Student: What is the target?

Tutor: A Virgibacillus protein of the PrcB family of protease complex subunits, possibly just one domain of it.

Student: And the site?

Tutor: Several strands and neighbouring loops, where lysines and arginines lie beside hydrophobic side chains. Every structure here is a model, and every binding outcome a prediction drawn from it.

Student: The target sequence is: MSDKLAFQKTKVDAAPDNVQEWIRQNRSKQQNKVFRENGKTYVVILLGQKTTGGYNVEMEQIRRAKTENGNSINLVSYSVTEPEQGSINIQVLTYPMAIAVLDGEVKGEFQFKRKKNGEK

The starting antibody Fv is: VH: QVQLVESGPALVKPTQTLTLTCSFSGFSLSTVGTAVSWIRQPPGKALEWLALIDWEDDKYYSSSLKTRLTISKDTSKSQVVLTMTNMDPVDTATYYCARVSSTTTQSNYYFGLWGRGTLVTVSS VL: QPVLTQPPSASGTPGQRVTISCSGSSSNIGSSDVSWYQQVPGTAPKLLIYGNSSRPSGVPDRFSGSKSATSASLAISGLQSEDEADYYCAAWDYGLDFGFVFGGGTKLTVL

A model of the two together, with the target as the first chain:
Amino acid sequence: MSDKLAFQKTKVDAAPDNVQEWIRQNRSKQQNKVFRENGKTYVVILLGQKTTGGYNVEMEQIRRAKTENGNSINLVSYSVTEPEQGSINIQVLTYPMAIAVLDGEVKGEFQFKRKKNGEK
Amino acid sequence: QVQLVESGPALVKPTQTLTLTCSFSGFSLSTVGTAVSWIRQPPGKALEWLALIDWEDDKYYSSSLKTRLTISKDTSKSQVVLTMTNMDPVDTATYYCARVSSTTTQSNYYFGLWGRGTLVTVSS
Amino acid sequence: QPVLTQPPSASGTPGQRVTISCSGSSSNIGSSDVSWYQQVPGTAPKLLIYGNSSRPSGVPDRFSGSKSATSASLAISGLQSEDEADYYCAAWDYGLDFGFVFGGGTKLTVL
């Protein structure tokens, strides 16, 4: 049985300065990173640069799981809403992202899995 | 020692269903970030990805072949099975199973180890 | 009709440097790491590069990889006759159905 971890969604400007700076430097590339700061854990998902609006990233679940050899990892499931084909969206550079904050400095590796839309 | 071995070789007739088993050792599909995938290669042609099943039992299929493919696993037997329906002579190929590894996410997936392949011939 | 575009062939003489390009899109190379595979005729493919530029144990350092935006490149320096093989790039694609996509392969000839 896996344990779900409680988290809150947060905005960039509410994150610690080093998290904000890393995002500023890296947001054009698709990548994910975890920061442990001031008794909290910040989980960041960057989709990289997009040429239109209409993208949204949603963290669905963070859960702790054990492997067969007893190691623990933290699994982040997320989904992405993309602009619908044929829809009209603003033609501007965007940097879709999601940030979650968890209480405590959560130990262990984090792994990420993007779920297809309509999968639960 | 890590290895994967495909069943076969096989000779099937047009319209029949192909069933291939990948038997592997030295790793477990219970390991987070691990998956097993099927890839084929018609003689003299390029590699074509078919399907993948991961440690969470999530399944992914080639868009062009998804209506003909089913992938499943038996973690206790260290086996992955691919079923492909309505075989046609153009499906004649070497079929490979491969171990898929990642570091942090699907975007890091790569084929770390390949089986030797098995020839599937579809002929009347 | 491979999703990733590679030149169908490349050639060089022993000792030279050869590059093989791989062109994709934002849903594959733009969102995912590129891996490269070497296939000597009559054998299964073998992992050559993963994570865009990482070499597994046993792959000589004359093989290197790089990625920029939606394109990737494999470079082979100090070309040797045993490098004559087919080379494939691959990446995970977050497009319609999620899955791997391959390039069409590049046949490298050592002259």

Tutor: Numbering runs sequentially along each chain. We'll mark antibody residues heavy-chain or light-chain; the others are the target's. Each mutant is compared with its parent, the best design so far.

Student: Heavy-chain Gln106, in CDR-H3, rests against Lys113 and hydrogen-bonds to the Arg114 backbone. Is valine in place of Gln106 worth it?

Tutor: Probably, yes. A gain in binding is predicted, and this becomes the parent. Valine meets Gln30 instead, and heavy-chain Trp55 gains contact with Lys113, though heavy-chain Thr104 and Thr105 let go of Phe112. A compact side chain may suit the loop, but the contacts don't clearly explain the gain.

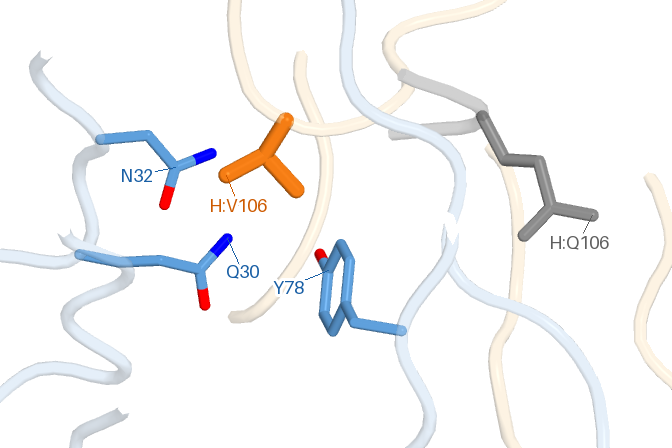
Valine in place of heavy-chain Gln106, near Gln30, Asn32 and Tyr78, with the old side chain gray, the new orange and target residues blue. Throughout, dashed lines are the polar contacts of just the one model drawn; the description keeps to bonds found in a majority of the models.

Student: Heavy-chain Thr31 touches Thr67 and Glu68, heavy-chain Asp58 forms salt bridges with Lys113 and Lys115, and heavy-chain Arg99 bridges to Glu68. True or false: with asparagine in place of Thr31, threonine in place of Asp58 and leucine in place of Arg99, binding falls.

Tutor: True, it's predicted to bind less well, so the parent stays. Asparagine only grazes Glu68, threonine offers a hydrogen bond to Lys113, and leucine has no lasting contact. Losing the charge pairs is the likely cost, though no mutation is isolated.

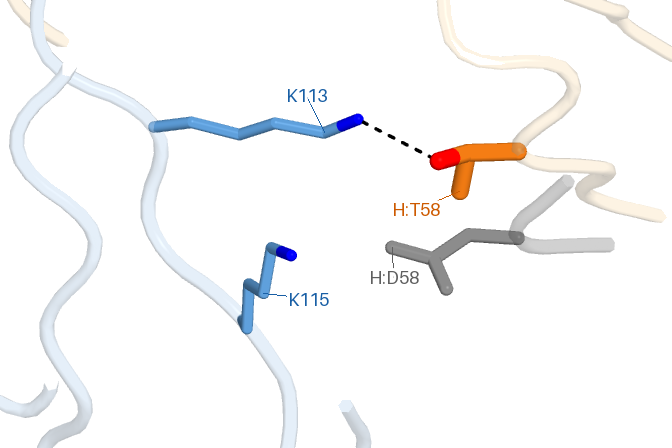
Threonine in place of heavy-chain Asp58, with Lys113 and Lys115.

Student: Heavy-chain Val106 touches Gln30, heavy-chain Ser107 brushes Phe112 through Arg114, and light-chain Tyr94 lies against Arg114. Predict the outcome of threonine in place of Val106, glutamate in place of Ser107 and tryptophan in place of Tyr94.

Tutor: Complex formation is predicted to be disfavoured, so we keep the parent. Threonine loses Gln30, glutamate touches Phe112 and hydrogen-bonds to Tyr78, and tryptophan keeps Arg114. A charge against aromatic rings may be costly, but any of the three could be responsible.

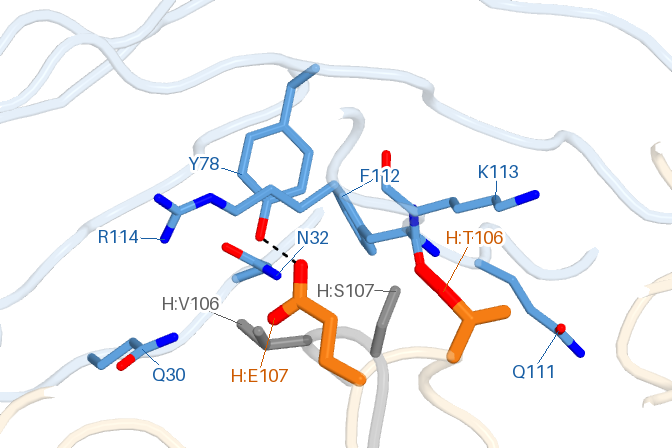
Glutamate in place of heavy-chain Ser107 and threonine in place of heavy-chain Val106, near Gln30, Tyr78 and Phe112.

Student: Heavy-chain Trp55, in CDR-H2, sits against Leu75 and Lys113. Should phenylalanine in place of Trp55 go into affinity maturation?

Tutor: Yes; it's predicted to boost binding, and it joins the parent. Phenylalanine keeps Leu75 but not Lys113, and heavy-chain Val106 leaves Gln30. The smaller ring may fit the leucine's hydrophobic surface more comfortably.

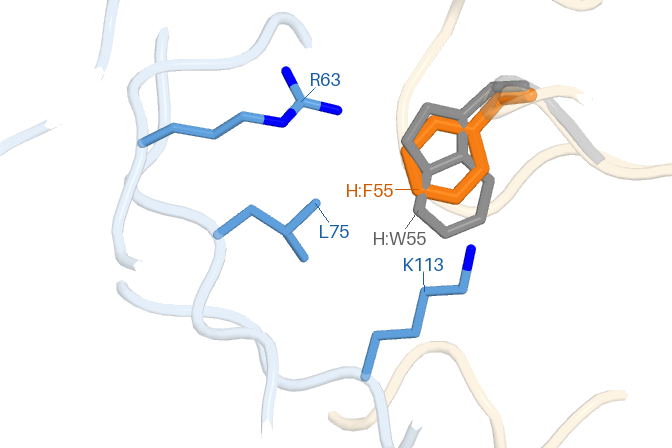
Phenylalanine in place of heavy-chain Trp55, with Arg63, Leu75 and Lys113.

Student: Heavy-chain Phe111 has no lasting target contact. Would I regret ordering leucine in place of Phe111?

Tutor: Not really; predicted binding is about the same, and the parent stands. Leucine doesn't engage the target either, which probably explains it.

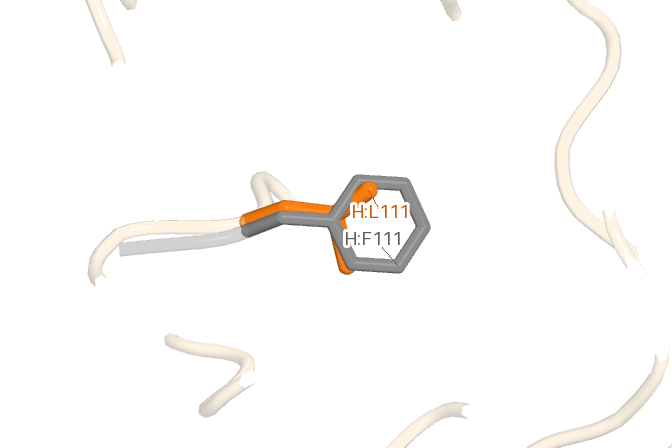
Leucine in place of heavy-chain Phe111, with no target residue close enough to draw.

Student: In this parent, heavy-chain Thr104 shares a backbone hydrogen bond with Phe112. Is serine in place of Thr104 worth it?

Tutor: Not for binding; no real change is expected, so we leave it out. Serine only skims Glu109 through Phe112, suggesting that this particular bond is dispensable.

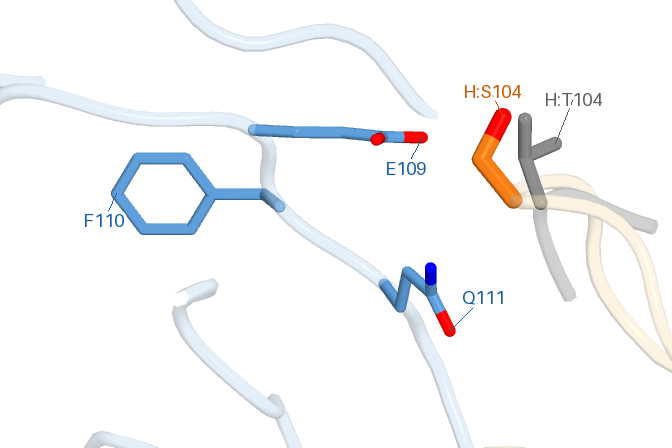
Serine in place of heavy-chain Thr104, beside Glu109, Phe110 and Gln111.

Student: Light-chain Phe98, in CDR-L3, lies across Arg114, Lys115 and Lys116. True or false: glutamate in place of Phe98 weakens binding.

Tutor: True, by prediction, and it isn't kept. Glutamate touches Lys116 and hydrogen-bonds to the Asn117 backbone, but forms no salt bridge. Lysine and arginine have long hydrocarbon stems, which a ring probably covers better than an acid does.

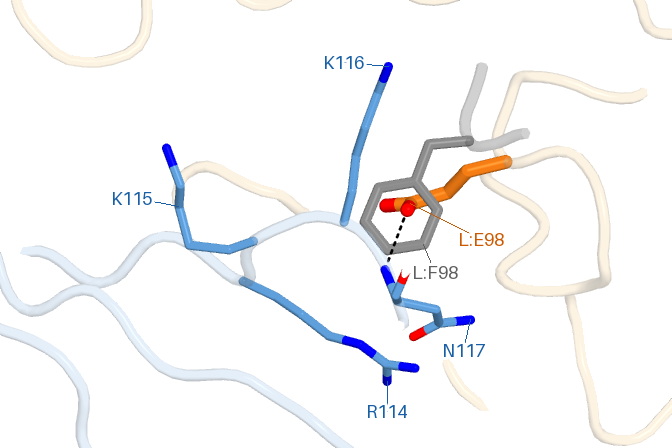
Glutamate in place of light-chain Phe98, with Arg114, Lys115, Lys116 and Asn117.

Student: Heavy-chain Val32 touches Ala65, Lys66 and Ile73, with a backbone bond to Lys66. Heavy-chain Val106 now touches Phe112 and Lys113, with a backbone bond to Phe112. Predict the outcome of proline in place of Val32, glutamine in place of Val106 and glutamate in place of light-chain Phe98, on that basic stretch.

Tutor: Complex formation is predicted to be strongly disfavoured; the parent stays. The antibody shifts, proline keeps only Ile73, glutamine moves to Arg114, and glutamate loses its hold. Proline has no backbone NH to donate, which may add to the harm, but the causes are mixed.

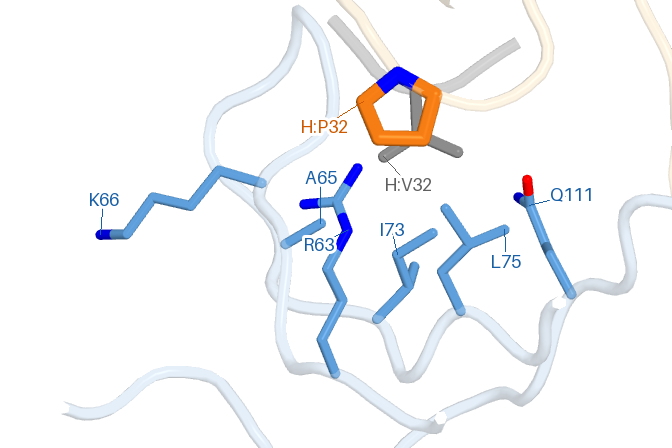
Proline in place of heavy-chain Val32, near Ala65, Lys66 and Ile73.

Student: Heavy-chain Thr105 lightly brushes Asn32 and Phe112. Should valine in place of Thr105 go into affinity maturation?

Tutor: It's optional; predicted binding is essentially unaffected, and we keep threonine. Similarly shaped valine brushes the same residues, so the hydroxyl seems to matter little.

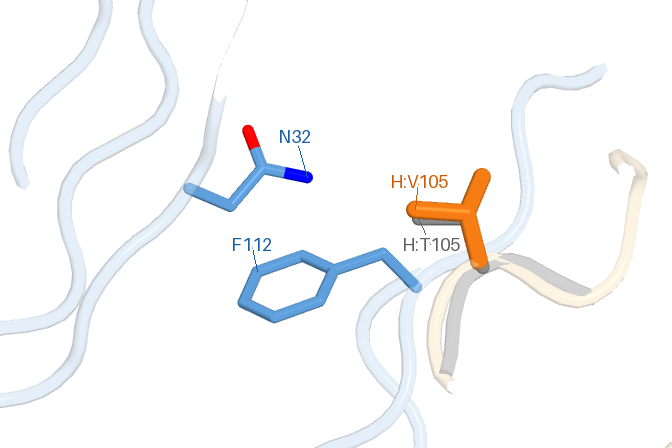
Valine in place of heavy-chain Thr105, with Asn32 and Phe112.

Student: Take that threonine again, plus light-chain Tyr94 on Arg114 and light-chain Phe98 on Arg114 through Lys116. Would I regret tyrosine in place of Thr105, aspartate in place of Tyr94 and aspartate in place of Phe98?

Tutor: Probably; predicted binding gets much worse, and none is kept. The new tyrosine meets Asn32. Light-chain Asp94 bridges to Arg114 but sits near like-charged Glu82, while light-chain Asp98 hardly reaches Lys116. Lost aromatic cover and repulsion may outweigh the salt bridge, though the mutations can't be separated.

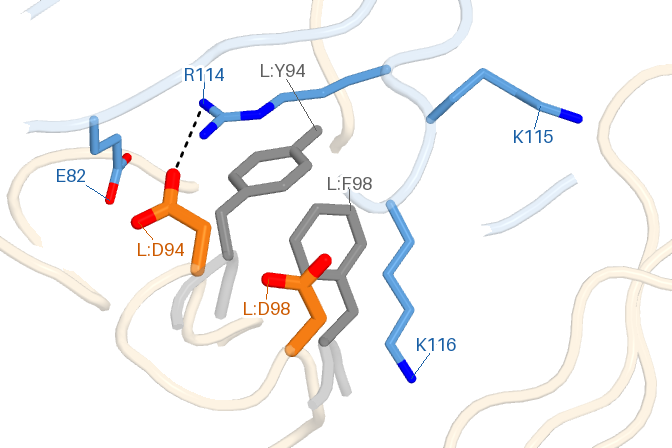
Aspartates in place of light-chain Tyr94 and Phe98, with Glu82, Arg114, Lys115 and Lys116.

Student: Heavy-chain Val106 has its backbone bond to Phe112 and contact with Phe112 and Lys113. Is proline in place of Val106 worth it?

Tutor: Probably not; binding is predicted to fall, so valine stays. Proline loses Phe112 and only grazes Lys113. Heavy-chain Thr104 and Thr105 find new hydrogen bonds, but these apparently don't compensate for proline's rigid ring and missing NH.

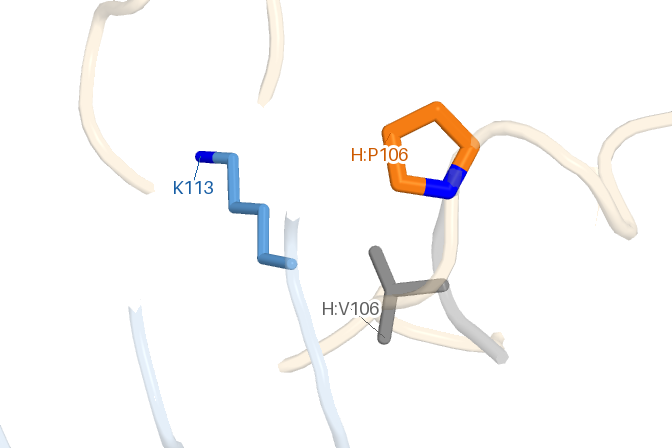
Proline in place of heavy-chain Val106, beside Lys113.

Student: Heavy-chain Phe55 touches Leu75, heavy-chain Val106 holds Phe112 and Lys113, and the backbone of light-chain Ser31 bonds to Gln30. True or false: isoleucine in place of Phe55, glutamine in place of Val106 and glycine in place of Ser31 together weaken binding.

Tutor: True, it's predicted to bind far less well; we keep the parent. Isoleucine loses Leu75, glutamine bonds to the Arg114 backbone instead, and glycine retains the Gln30 bond. The antibody shifts and CDR-H1 sheds contacts. I suspect the lost hydrophobic contacts, without singling out one mutation.

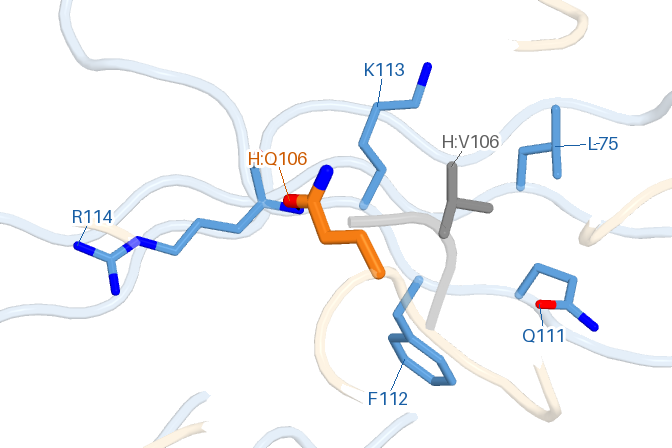
Glutamine in place of heavy-chain Val106, near Phe112, Lys113 and Arg114.

Student: Heavy-chain Tyr60 rests on Lys116. Predict the outcome of tryptophan in place of Tyr60.

Tutor: Complex formation is predicted to be strongly disfavoured, so tyrosine stays. Tryptophan leaves Lys116 and merely skims Lys113, while heavy-chain Thr31 loses Glu68 and heavy-chain Val32 loses Lys66. The larger ring may fit poorly enough to unsettle the neighbouring loop.

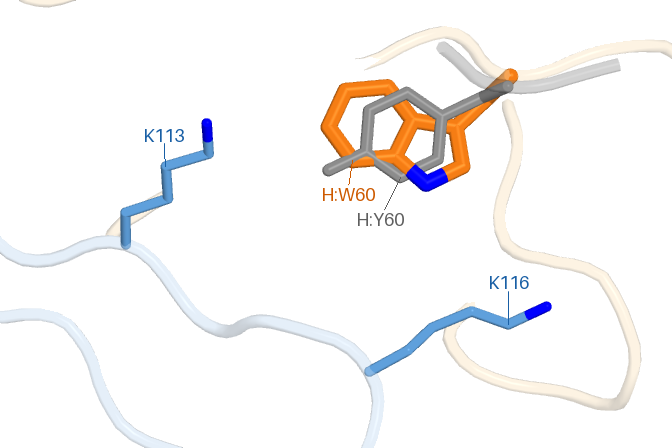
Tryptophan in place of heavy-chain Tyr60, with Lys113 and Lys116.

Student: Light-chain Ser31 bonds to Gln30 through its backbone. Should isoleucine in place of Ser31 go into affinity maturation?

Tutor: It's optional; little change in binding is predicted, and the parent stands. Isoleucine leans on Gln30 instead of hydrogen-bonding, apparently an even trade.

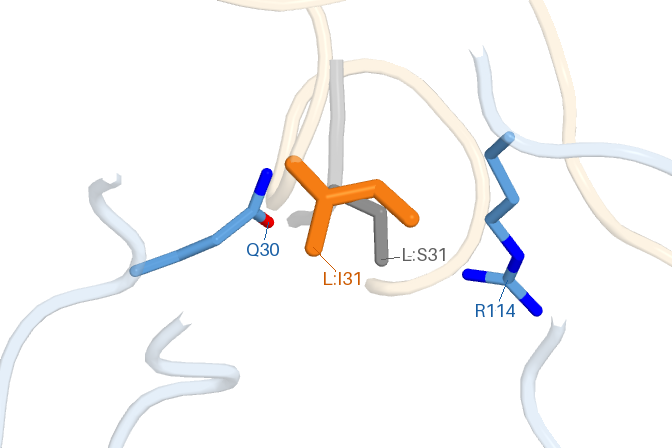
Isoleucine in place of light-chain Ser31, with Gln30 and Arg114.

Student: Heavy-chain Ser107 has no lasting contact in this parent. Would I regret valine in place of Ser107?

Tutor: Not really; predicted binding is about level, so it isn't adopted. Valine touches Phe112 and Lys113, and both it and heavy-chain Thr105 form backbone bonds with Phe112. Why these additions bring no gain is unclear.

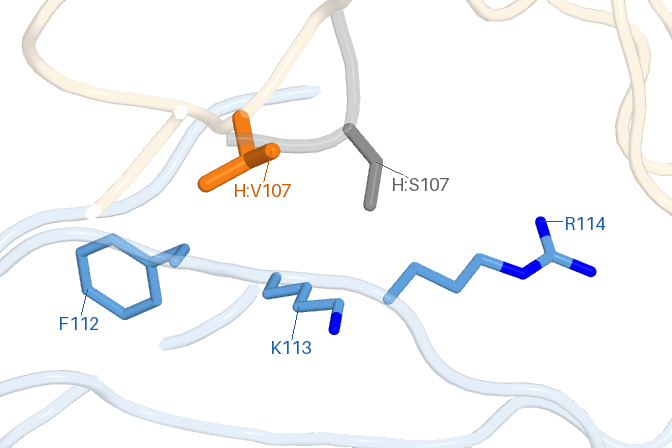
Valine in place of heavy-chain Ser107, with Phe112, Lys113 and Arg114.

Student: Heavy-chain Phe55 sits on Leu75. Is valine in place of Phe55 worth it?

Tutor: Probably not; binding is predicted to fall, and the ring stays. Valine loses Leu75, as isoleucine did. These branched side chains seem to lack the reach of a ring.

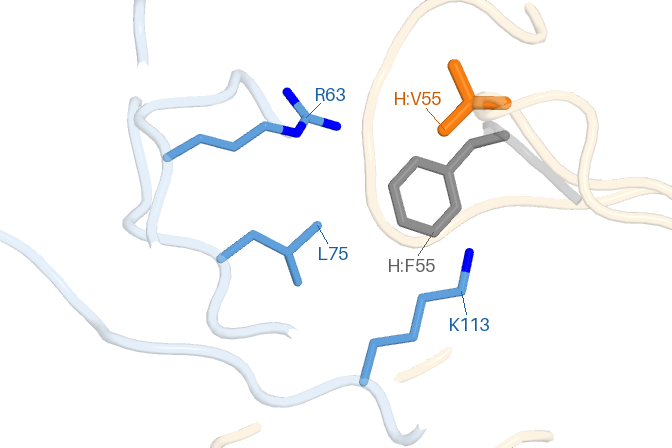
Valine in place of heavy-chain Phe55, with Arg63, Leu75 and Lys113.

Student: Heavy-chain Ala35, Ser107 and Phe111 all lack lasting target contacts. True or false: glycine in place of Ala35, leucine in place of Ser107 and leucine in place of Phe111 together weaken binding.

Tutor: False; it's predicted to bind better, and becomes the parent. Heavy-chain Leu107 lies against Gln111 and Lys113 and, like heavy-chain Thr105, pairs backbones with Phe112. The other two still make no lasting contact, but heavy-chain Thr34 gains Glu68 and heavy-chain Phe55 gains Lys113. Leucine's reach to Gln111 may help, though valine made similar contacts without benefit. Heavy-chain Leu111 was neutral alone, and the glycine could act indirectly, so the credit is shared.

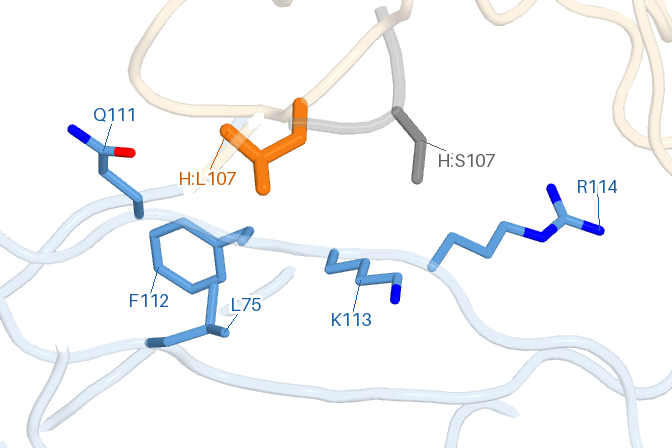
Leucine in place of heavy-chain Ser107, near Gln111, Phe112 and Lys113.

Student: Which design is best overall?

Tutor: That one, carrying heavy-chain Gly35, Phe55, Val106, Leu107 and Leu111. It's predicted to bind far better than the start, with a confidently modelled interface.

Its sequence is: VH: QVQLVESGPALVKPTQTLTLTCSFSGFSLSTVGTGVSWIRQPPGKALEWLALIDFEDDKYYSSSLKTRLTISKDTSKSQVVLTMTNMDPVDTATYYCARVSSTTTVLNYYLGLWGRGTLVTVSS VL: QPVLTQPPSASGTPGQRVTISCSGSSSNIGSSDVSWYQQVPGTAPKLLIYGNSSRPSGVPDRFSGSKSATSASLAISGLQSEDEADYYCAAWDYGLDFGFVFGGGTKLTVL

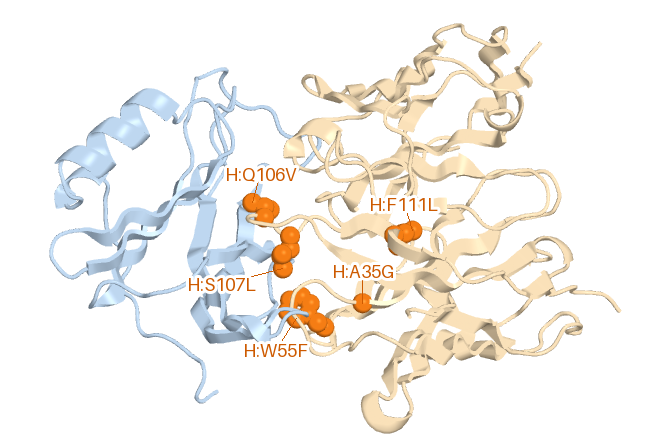
The final complex, with the target pale blue, the binder pale orange and side chains that differ from the start as orange spheres.

Student: So what does this target want?

Tutor: The predictions favour aromatic rings at the right places: phenylalanine at heavy-chain 55 for Leu75, tyrosine at heavy-chain 60 for Lys116, and light-chain Phe98, alongside light-chain Tyr94, over the basic stretch beginning at Arg114. They favour valine at heavy-chain 106 and, in combination, leucine at heavy-chain 107, with the CDR-H3 backbone pairing against Phe112.

The best model also keeps heavy-chain Val32 on Ala65, Lys66 and Ile73, heavy-chain Arg99 opposite Glu68, and heavy-chain Asp54, Glu56 and Asp58 facing the positive cluster of Arg63, Lys113 and Lys115. Heavy-chain 104, 105 and 111 and light-chain 31 tolerate some substitution.

The predictions argue against acids at light-chain 98, proline at heavy-chain 106, tryptophan at heavy-chain 60 and small branched side chains at heavy-chain 55. Even on this basic surface, trading a well-placed ring for an acid is predicted to weaken binding.